The target is phosphofructokinase from Prochlorococcus, and the chain used here may be only one domain of it. The binder is a nanobody of 113 residues. Both chains are numbered sequentially from their first residue, so binder numbers do not follow an antibody scheme. The structures and the rankings alike are computed predictions of interface quality, and no experiment stands behind them.

Target sequence: MKIVHLVISGLFAIMLWWQYPVLASEEIEFKTYMNSWNENIEKASRYLKEAEAEFKRGDELQGCVKQRQAAKYGIKGTESLIKAFEISESTSDLSNIQSGLDKWKELRDFC

Starting nanobody: EVQLVESGGGVVQPGGSLRLSCVASRIGYKLTVVAWYRQTPGNQRDWLATIFTKGKTYYADSVKGRFTVSRDNAKNTVYLQMNSLRPEDTALYYCRDLSQPYWGQGTLVTVSS

Backbone model:
């Protein structure tokens, strides 16, 4: 009876322990992708604003250089956001983000 | 253009609670996936929590267990309930609909004696 109680208590504790690492890993991974999204989209926005300024100045060559830089970071950030949404297993929400990735690729390829 | 409007910030003592609200600036825009962030001077915005359209939630370790994100779809509103507030929670708080590229003005939360 004492040995059985010890084994049951040990198995229960082990099961709880395994659940905690899995939950922590998912949340850490989600946070990592969200931070990557935020960092890259800030860079993309800055380069896009610079590209718009160059185009207004009539410098198409520099405008395209900046636009490709913006698209580089926009793609990287949006891919991170897609991975965060995949962790959530929300396919309906994912479709809203996929069109954003396509637009960044279009901007990259336009020039 | 749709940006979100944050409200509910204010001054509160350590250990206190606040509830922030997040609404769309345009009538008829239905919120999708909403995330909360905060920003202190000289730093990038830190992600705090995300709530998905169907209600699944994720939290940063720094706020897990103290903050709760929720939504009321009938009111088209997302909330951040902040409990057990600490001085390091002092920041400008933002919500963002992740299908839109815009930031609002934020709402200031100050935790001090």
């Amino acid at each position: 009876m004492k040995i059985v109680h010890l084994v049951i208590s040990g198995l229960f504790a082990i099961m709880l322990w395994w659940q905690y690492p899995v939950l922590a890993s998912e949340e850490i991974e989600f946070k990592t992708y969200m931070n990557s999204w935020n960092e890259n989209i800030e860079k993309a926005s800055r380069y896009l604003k610079e590209a718009e300024a160059e185009f207004k100045r009539g410098d198409e060559l520099q405008g395209c250089v900046k636009q490709r830089q913006a698209a580089k970071y926009g793609i990287k950030g949006t891919e991170s956001l897609i991975k965060a949404f995949e962790i959530s297993e929300s396919t309906s929400d994912l479709s809203n983000i996929q069109s954003g990735l396509d637009k960044w690729k279009e901007l990259r390829d336009f020039c | 253009e749709v940006q979100l409007v944050e409200s509910g910030g204010g001054v509160v003592q350590p250990g206190g609670s606040l509830r922030l609200s997040c609404v769309a600036s345009r009538i008829g825009y239905k919120l999708t996936v909403v995330a909360w962030y905060r920003q202190t001077p000289g730093n990038q915005r830190d992600w705090l929590a995300t709530i998905f359209t169907k209600g699944k939630t994720y939290y940063a370790d720094s706020v897990k267990g103290r903050f709760t994100v929720s939504r009321d779809n009938a009111k088209n509103t997302v909330y951040l309930q902040m409990n057990s507030l600490r001085p390091e929670d002092t920041a400008l708080y933002y919500c963002r609909d992740l299908s839109q590229p815009y930031w609002g003005q934020g709402t200031l939360v100050t935790v001090s004696s």

In its modelled pose, the starting design lies across a mostly helical surface of the target. Its centre is apolar: binder Phe52 rests against target Phe30, Phe85, Ser88 and Ser90, while binder Trp47 covers target Phe30, Lys31 and Met34. Binder Val33 meets target Phe85 and Asp93, and binder Leu98 meets target Met34 and Phe85. Polar contacts surround this core. Binder Lys56 and Lys64 form salt bridges with target Glu26 and Glu27, binder Tyr58 hydrogen-bonds to target Glu26, and binder Thr53 hydrogen-bonds to target Asp93. One feature looks unfavourable: binder Asp61 sits close to target Glu27, which carries the same charge. The starting design is the first parent.

## Step 1: Thr32→Asn + Pro101→Ile

The double mutant outperforms the parent in silico and becomes the new parent. In the old model, Pro101 in CDR3 has no lasting contact with the target, whereas Ile101 lies against target Ile41. Position 32 in CDR1 only grazes target Asn96 before and after. Elsewhere, binder Arg96 gains a salt bridge with target Glu42, and binder Trp103 a hydrogen bond to it. The new apolar contact at 101 probably helps, but the two mutations are not separated.

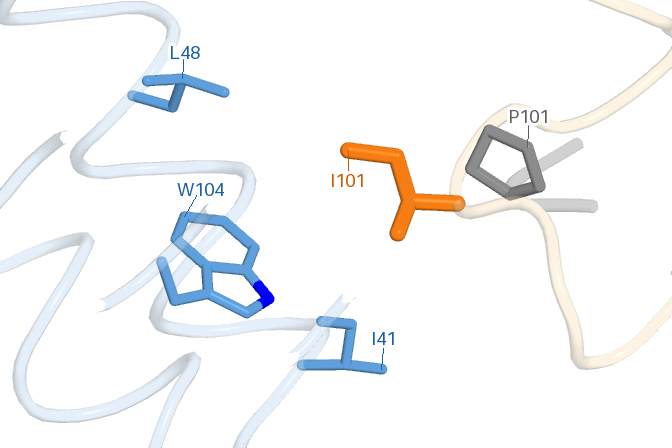
Close-up of Pro101→Ile, with the old side chain in gray, the new one in orange and target residues Ile41, Leu48 and Trp104 in blue. Here and below, any dashes link polar atoms that lie close in one sampled model; only those that persist from model to model count as bonds in the text.

## Step 2: Val33→Asp + Phe52→Glu

This pair is predicted to destabilize the complex by a large margin, and the parent stays. Val33 touches target Phe85 and Asp93, and Phe52 covers target Phe30, Phe85, Ser88 and Ser90. The model of the variant is too uncertain for its new contacts to be read. A likely reason is charge: both mutations place an acid where the parent has apolar contacts, and Asp33 would also face the like-charged target Asp93.

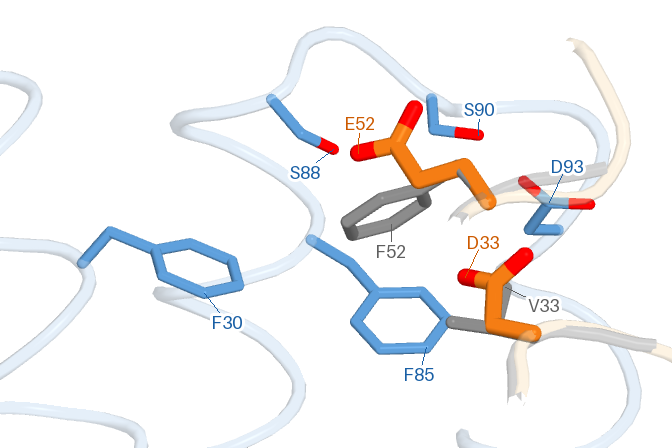
Close-up of Val33→Asp and Phe52→Glu laid onto the earlier design's pose, with target residues Phe30, Phe85, Ser88, Ser90 and Asp93.

## Step 3: Phe52→Asn + Thr53→Phe + Tyr58→Phe

The triple mutant comes out behind in the prediction, so the parent is kept. Asn52 exchanges the apolar contacts of Phe52 for hydrogen bonds to target Ser90 and Asp93. Phe53 loses the hydrogen bond that Thr53 makes to target Asp93 and only brushes that residue. Phe58 still covers target Phe30 and Ser88, but without its hydroxyl it no longer hydrogen-bonds to target Glu26. The lost apolar and polar contacts plausibly outweigh the new hydrogen bonds, though no single mutation can be blamed.

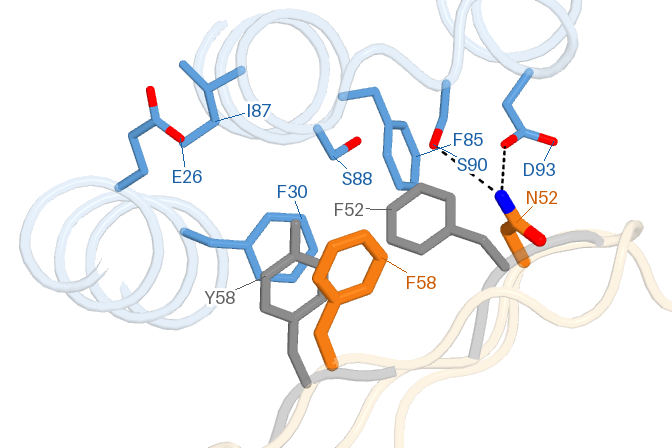
Close-up of Phe52→Asn and Tyr58→Phe, with target residues Glu26, Phe30, Phe85, Ile87, Ser88, Ser90 and Asp93.

## Step 4: Asn32→Ser + Ile101→Phe

By the score, this variant is inferior to the parent, which remains in place. Ile101 touches target Ile41; Phe101 leaves it and rests on target Gly100 instead. Ser32 makes only a slight contact with target Asp93, much as Asn32 does with target Asn96. The salt bridge between binder Arg96 and target Glu42 also disappears. The larger aromatic side chain may fit less well beside Ile41, but the mutation at 32 came with it.

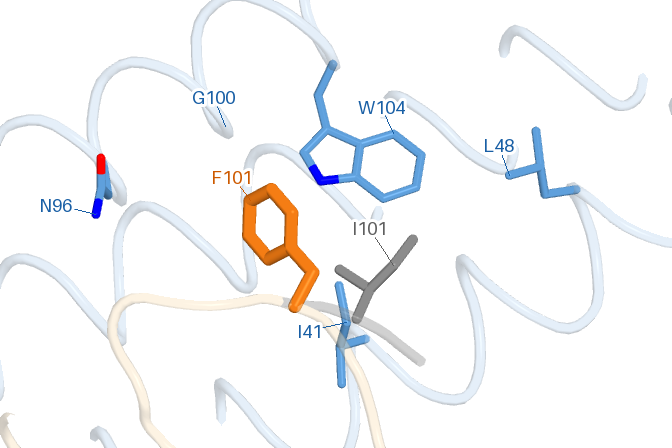
Close-up of Ile101→Phe, with target residues Ile41, Leu48, Asn96, Gly100 and Trp104.

## Step 5: Phe52→Met

Tested alone, this mutation underperforms in silico, and the parent is unchanged. Met52 keeps its contacts with target Phe30 and Ser88 but gives up those with target Phe85 and Ser90. Two polar contacts go as well: binder Tyr58 to target Glu26, and binder Arg96 to target Glu42. Methionine is apolar but has no aromatic ring, which may be why it covers less of this patch.

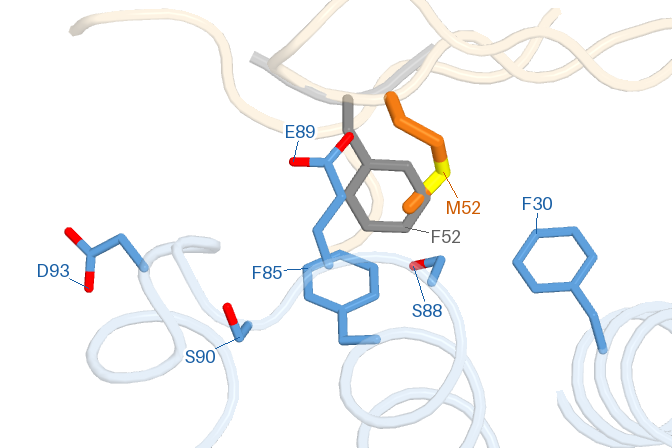
Close-up of Phe52→Met, with target residues Phe30, Phe85, Ser88, Glu89, Ser90 and Asp93.

## Step 6: Thr53→Arg + Ile101→Met

The prediction places this pair far behind the parent, which is retained. Thr53 hydrogen-bonds to target Asp93, while Arg53 makes only a fleeting contact with it, despite the opposite charge. Met101 finds no lasting partner in place of target Ile41. Binder Arg96 and Trp103 both lose their contacts with target Glu42, and binder Asp61 again lies near the like-charged target Glu27. These losses fit the result but do not show which mutation matters more.

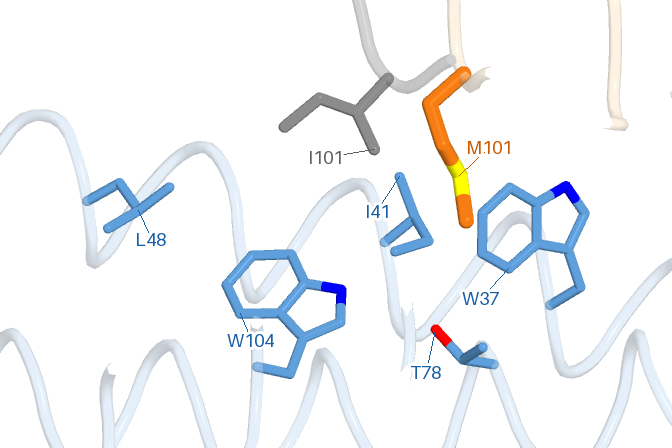
Close-up of Ile101→Met, with target residues Trp37, Ile41, Leu48, Thr78 and Trp104.

## Step 7: Tyr58→Leu

This single mutation is predicted to stabilize the complex, and it is carried forward in the new parent. The contacts at 58 itself shrink: Tyr58 hydrogen-bonds to target Glu26 and covers target Phe30 and Ser88, whereas Leu58 keeps only Phe30. Gains appear elsewhere. Binder Asp46 forms a salt bridge with target Lys31 and a hydrogen bond to target Asn35, and the side chain of binder Tyr37 hydrogen-bonds to the backbone of target Met34. These may compensate, though both binder contacts with target Glu42 are lost.

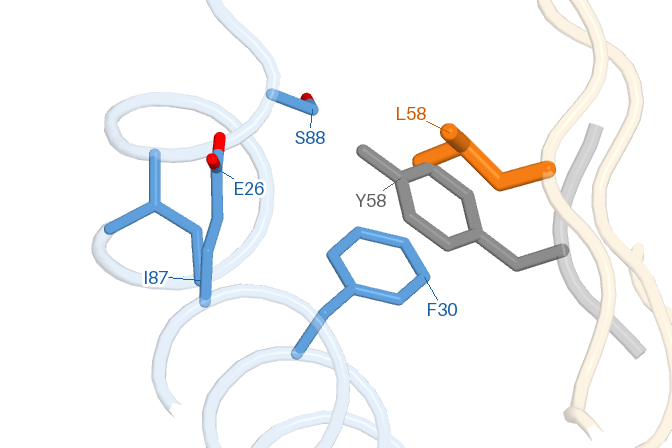
Close-up of Tyr58→Leu, with target residues Glu26, Phe30, Ile87 and Ser88.

## Step 8: Tyr59→Phe

The score hardly separates this mutation from the parent, and the parent stays. Both Tyr59 and Phe59 just reach target Glu27. Removing a hydroxyl at a site with so little contact would be expected to change little.

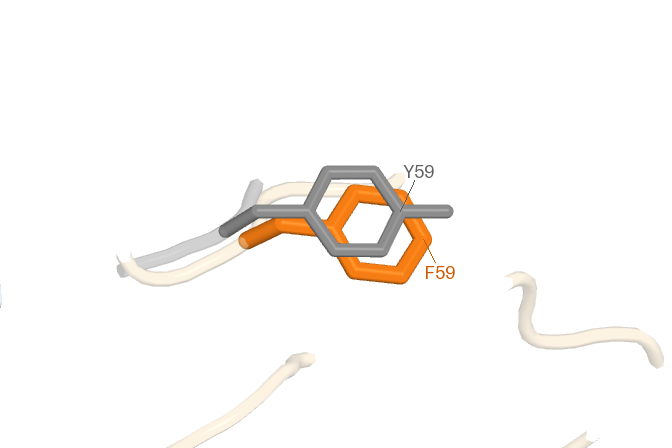
Close-up of Tyr59→Phe, where no target residue is close enough to be drawn.

## Step 9: Ile101→Met

On its own, this mutation comes out far behind in the prediction, and the parent is kept. Ile101 lies against target Ile41. Met101 moves to target Ser45, Leu48 and Trp104, so it touches more residues than before. The contacts therefore do not explain the large drop.

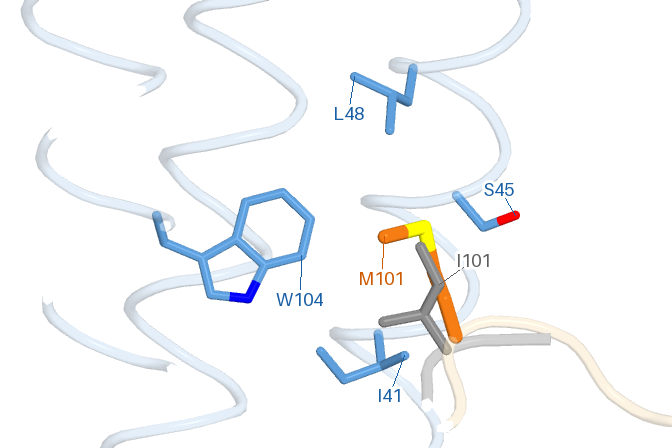
Close-up of Ile101→Met, with target residues Ile41, Ser45, Leu48 and Trp104.

## Step 10: Thr50→Ala + Leu58→Tyr

The parent is superior by the score and remains. Ala50 loses the contact that Thr50 makes with target Phe30, as might be expected of a smaller side chain. Tyr58 regains target Ser88 beside Phe30, but not the hydrogen bond to target Glu26. Binder Asp46 loses both of its polar contacts, with target Lys31 and Asn35.

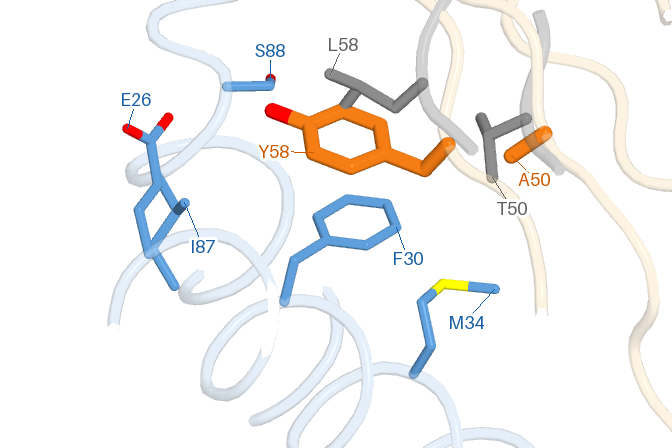
Close-up of Thr50→Ala and Leu58→Tyr, with target residues Glu26, Phe30, Met34, Ile87 and Ser88.

## Step 11: Val33→Ala + Thr50→Ala + Leu58→Tyr

This triple mutant comes out ahead in the prediction and becomes the new parent. It differs from the previous variant only by Val33→Ala, so with Ala50 and Tyr58 present, alanine at 33 is what turns the ranking. Ala33 still touches target Phe85 but not Asp93. The pose shifts: the side chain of binder Asn32 now hydrogen-bonds to the backbone of target Asp93 and rests on Phe85, and Tyr58 recovers its hydrogen bond to target Glu26. The smaller residue at 33 may make room for this arrangement.

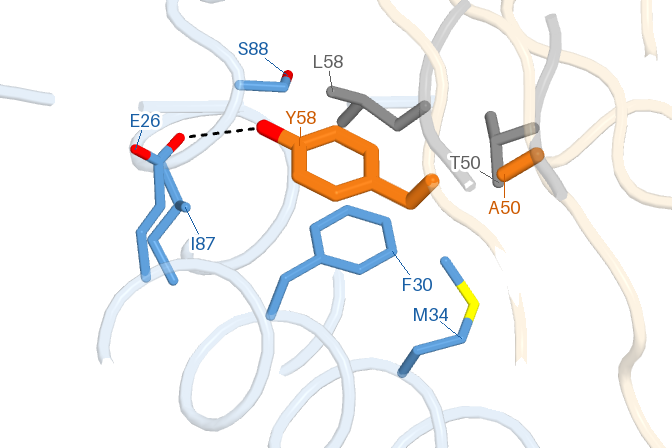
Close-up of Thr50→Ala and Leu58→Tyr in the triple mutant, with target residues Glu26, Phe30, Met34, Ile87 and Ser88.

## Step 12: Phe52→Leu + Lys54→Arg + Ile101→Val

The three mutations together underperform in silico, leaving the parent in place. Leu52 holds on to target Phe85 but loses Phe30, Ser88 and Ser90. Arg54, like Lys54, scarcely meets target Ser92, and Val101 still touches target Ile41. Binder Asn32 also loses its contacts with target Phe85 and Asp93. The smaller, non-aromatic side chain at 52 is a plausible cause, not an isolated one.

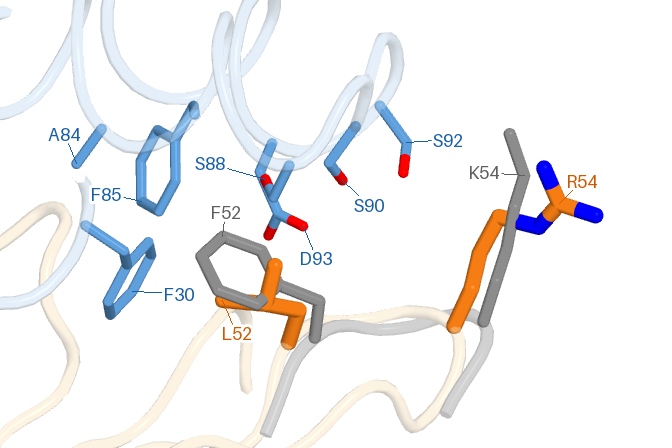
Close-up of Phe52→Leu and Lys54→Arg, with target residues Phe30, Ala84, Phe85, Ser88, Ser90, Ser92 and Asp93.

## Step 13: Tyr58→Ile + Arg96→Lys + Tyr102→Pro

This combination is predicted to destabilize the complex strongly, and the parent stands. Ile58 retains target Phe30 but loses Ser88 and the hydrogen bond to target Glu26. Lys96 gives up the hydrogen bond that Arg96 makes to target Asn38. Position 102 has no lasting target contact in either form. The pose shifts again, and Asn32 loses its contacts. Fewer polar contacts may contribute, but the mutations cannot be ranked against each other.

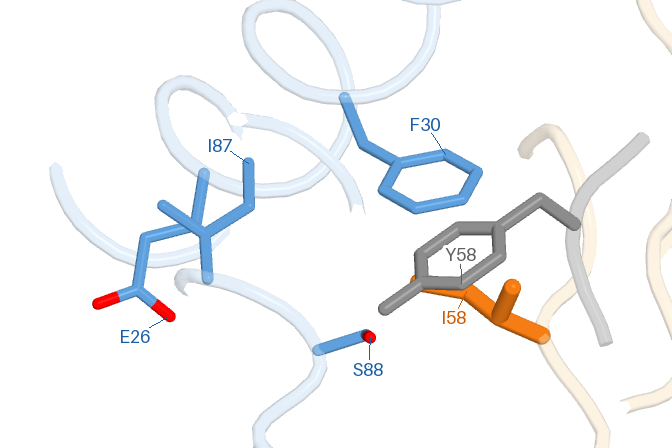
Close-up of Tyr58→Ile, with target residues Glu26, Phe30, Ile87 and Ser88.

## Step 14: Leu98→Val

By the score, this lone mutation is far inferior, and the parent is retained. Val98 keeps target Leu81 and Phe85 and even adds Ile97, so its own contacts do not account for the fall. What does disappear is the pair of contacts from binder Asn32 to target Phe85 and Asp93.

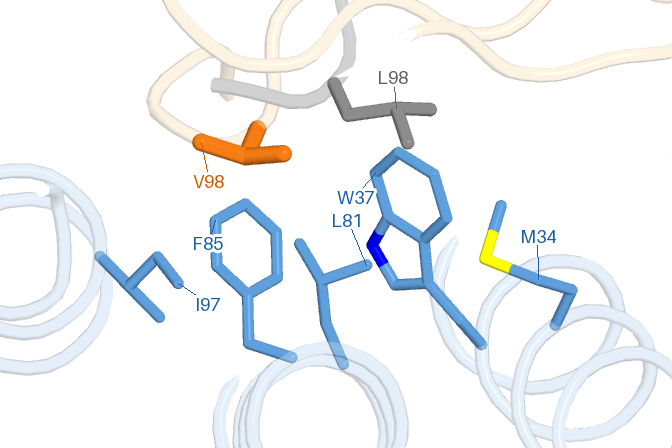
Close-up of Leu98→Val, with target residues Met34, Trp37, Leu81, Phe85 and Ile97.

## Step 15: Ser99→Asp + Ile101→Leu

The pair falls far behind the parent in the prediction and is not carried forward. Asp99 stays against target Ile97, as Ser99 does, while Leu101 keeps target Ile41 and adds Trp37. A charge held against an apolar isoleucine may be costly, but the contacts alone do not settle the matter.

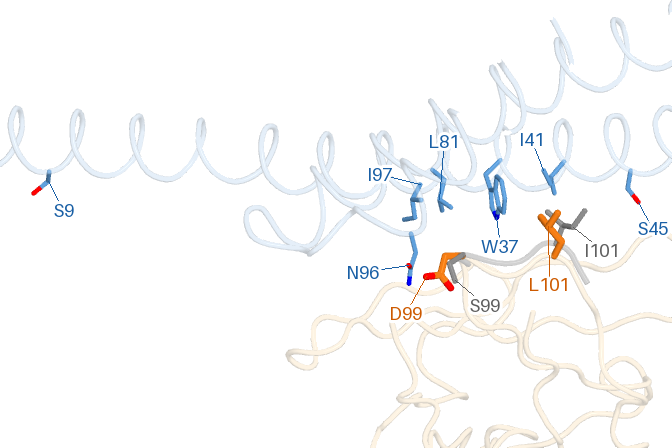
Close-up of Ser99→Asp and Ile101→Leu, with target residues Ser9, Trp37, Ile41, Ser45, Leu81, Asn96 and Ile97.

## Step 16: Lys30→Arg

This mutation is level with the parent, which is kept. Neither Lys30 nor Arg30 has a lasting contact with the target, and the positive charge is unchanged, so a neutral result is unsurprising.

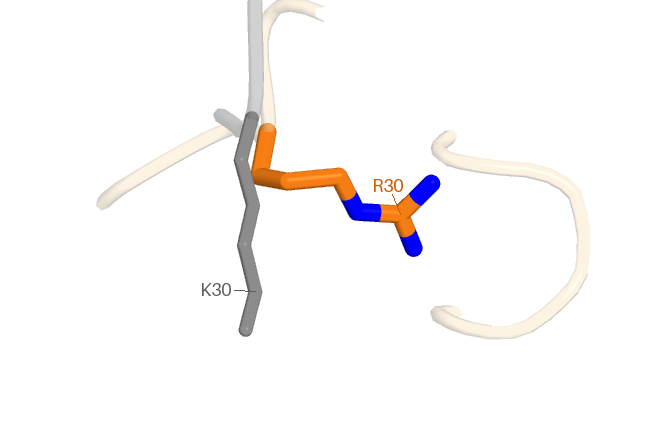
Close-up of Lys30→Arg, where no target residue is close enough to be drawn.

## The final design

The overall best is the parent set at step 11. It differs from the start by Thr32→Asn, Val33→Ala, Thr50→Ala and Pro101→Ile, and it is predicted to be far better than the start.

Final nanobody: EVQLVESGGGVVQPGGSLRLSCVASRIGYKLNAVAWYRQTPGNQRDWLAAIFTKGKTYYADSVKGRFTVSRDNAKNTVYLQMNSLRPEDTALYYCRDLSQIYWGQGTLVTVSS

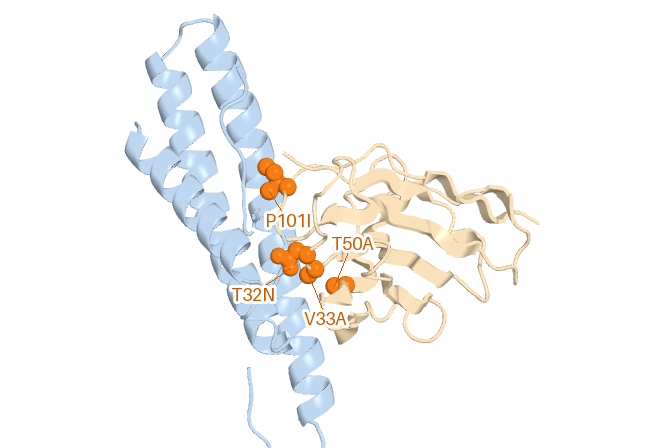
The whole final complex, with the target in pale blue, the binder in pale orange and the side chains that differ from the start as orange spheres.

## What this target wants from a binder

The predictions favor an aromatic core over target Phe30 and Phe85. Binder Phe52 is its clearest element: methionine alone is worse, and glutamate, asparagine and leucine all fall behind in combinations. Leu98 also deserves keeping, since even valine costs much.

At 101, isoleucine is the best choice seen. Methionine alone is much worse, and phenylalanine, valine and leucine lose in company with other mutations. At 33, small alanine is favored once Ala50 and Tyr58 are present. Position 58 depends on its surroundings: leucine wins in one parent, yet tyrosine belongs to the final design, where it reaches target Glu26.

Around the core, polar and charged partners suit the target's charged rim. In the final model, binder Lys56 and Lys64 pair with target Glu26 and Glu27, binder Asp61 pairs with target Lys31, and binder Asn32 and Thr53 both hydrogen-bond to target Asp93. Replacing Thr53 with phenylalanine or arginine accompanies losses, though never alone.

The predictions advise against acids at 33 and 52, and give reason for caution with one at 99. Positions 30 and 59 tolerate the conservative mutations tried and offer little to gain from them.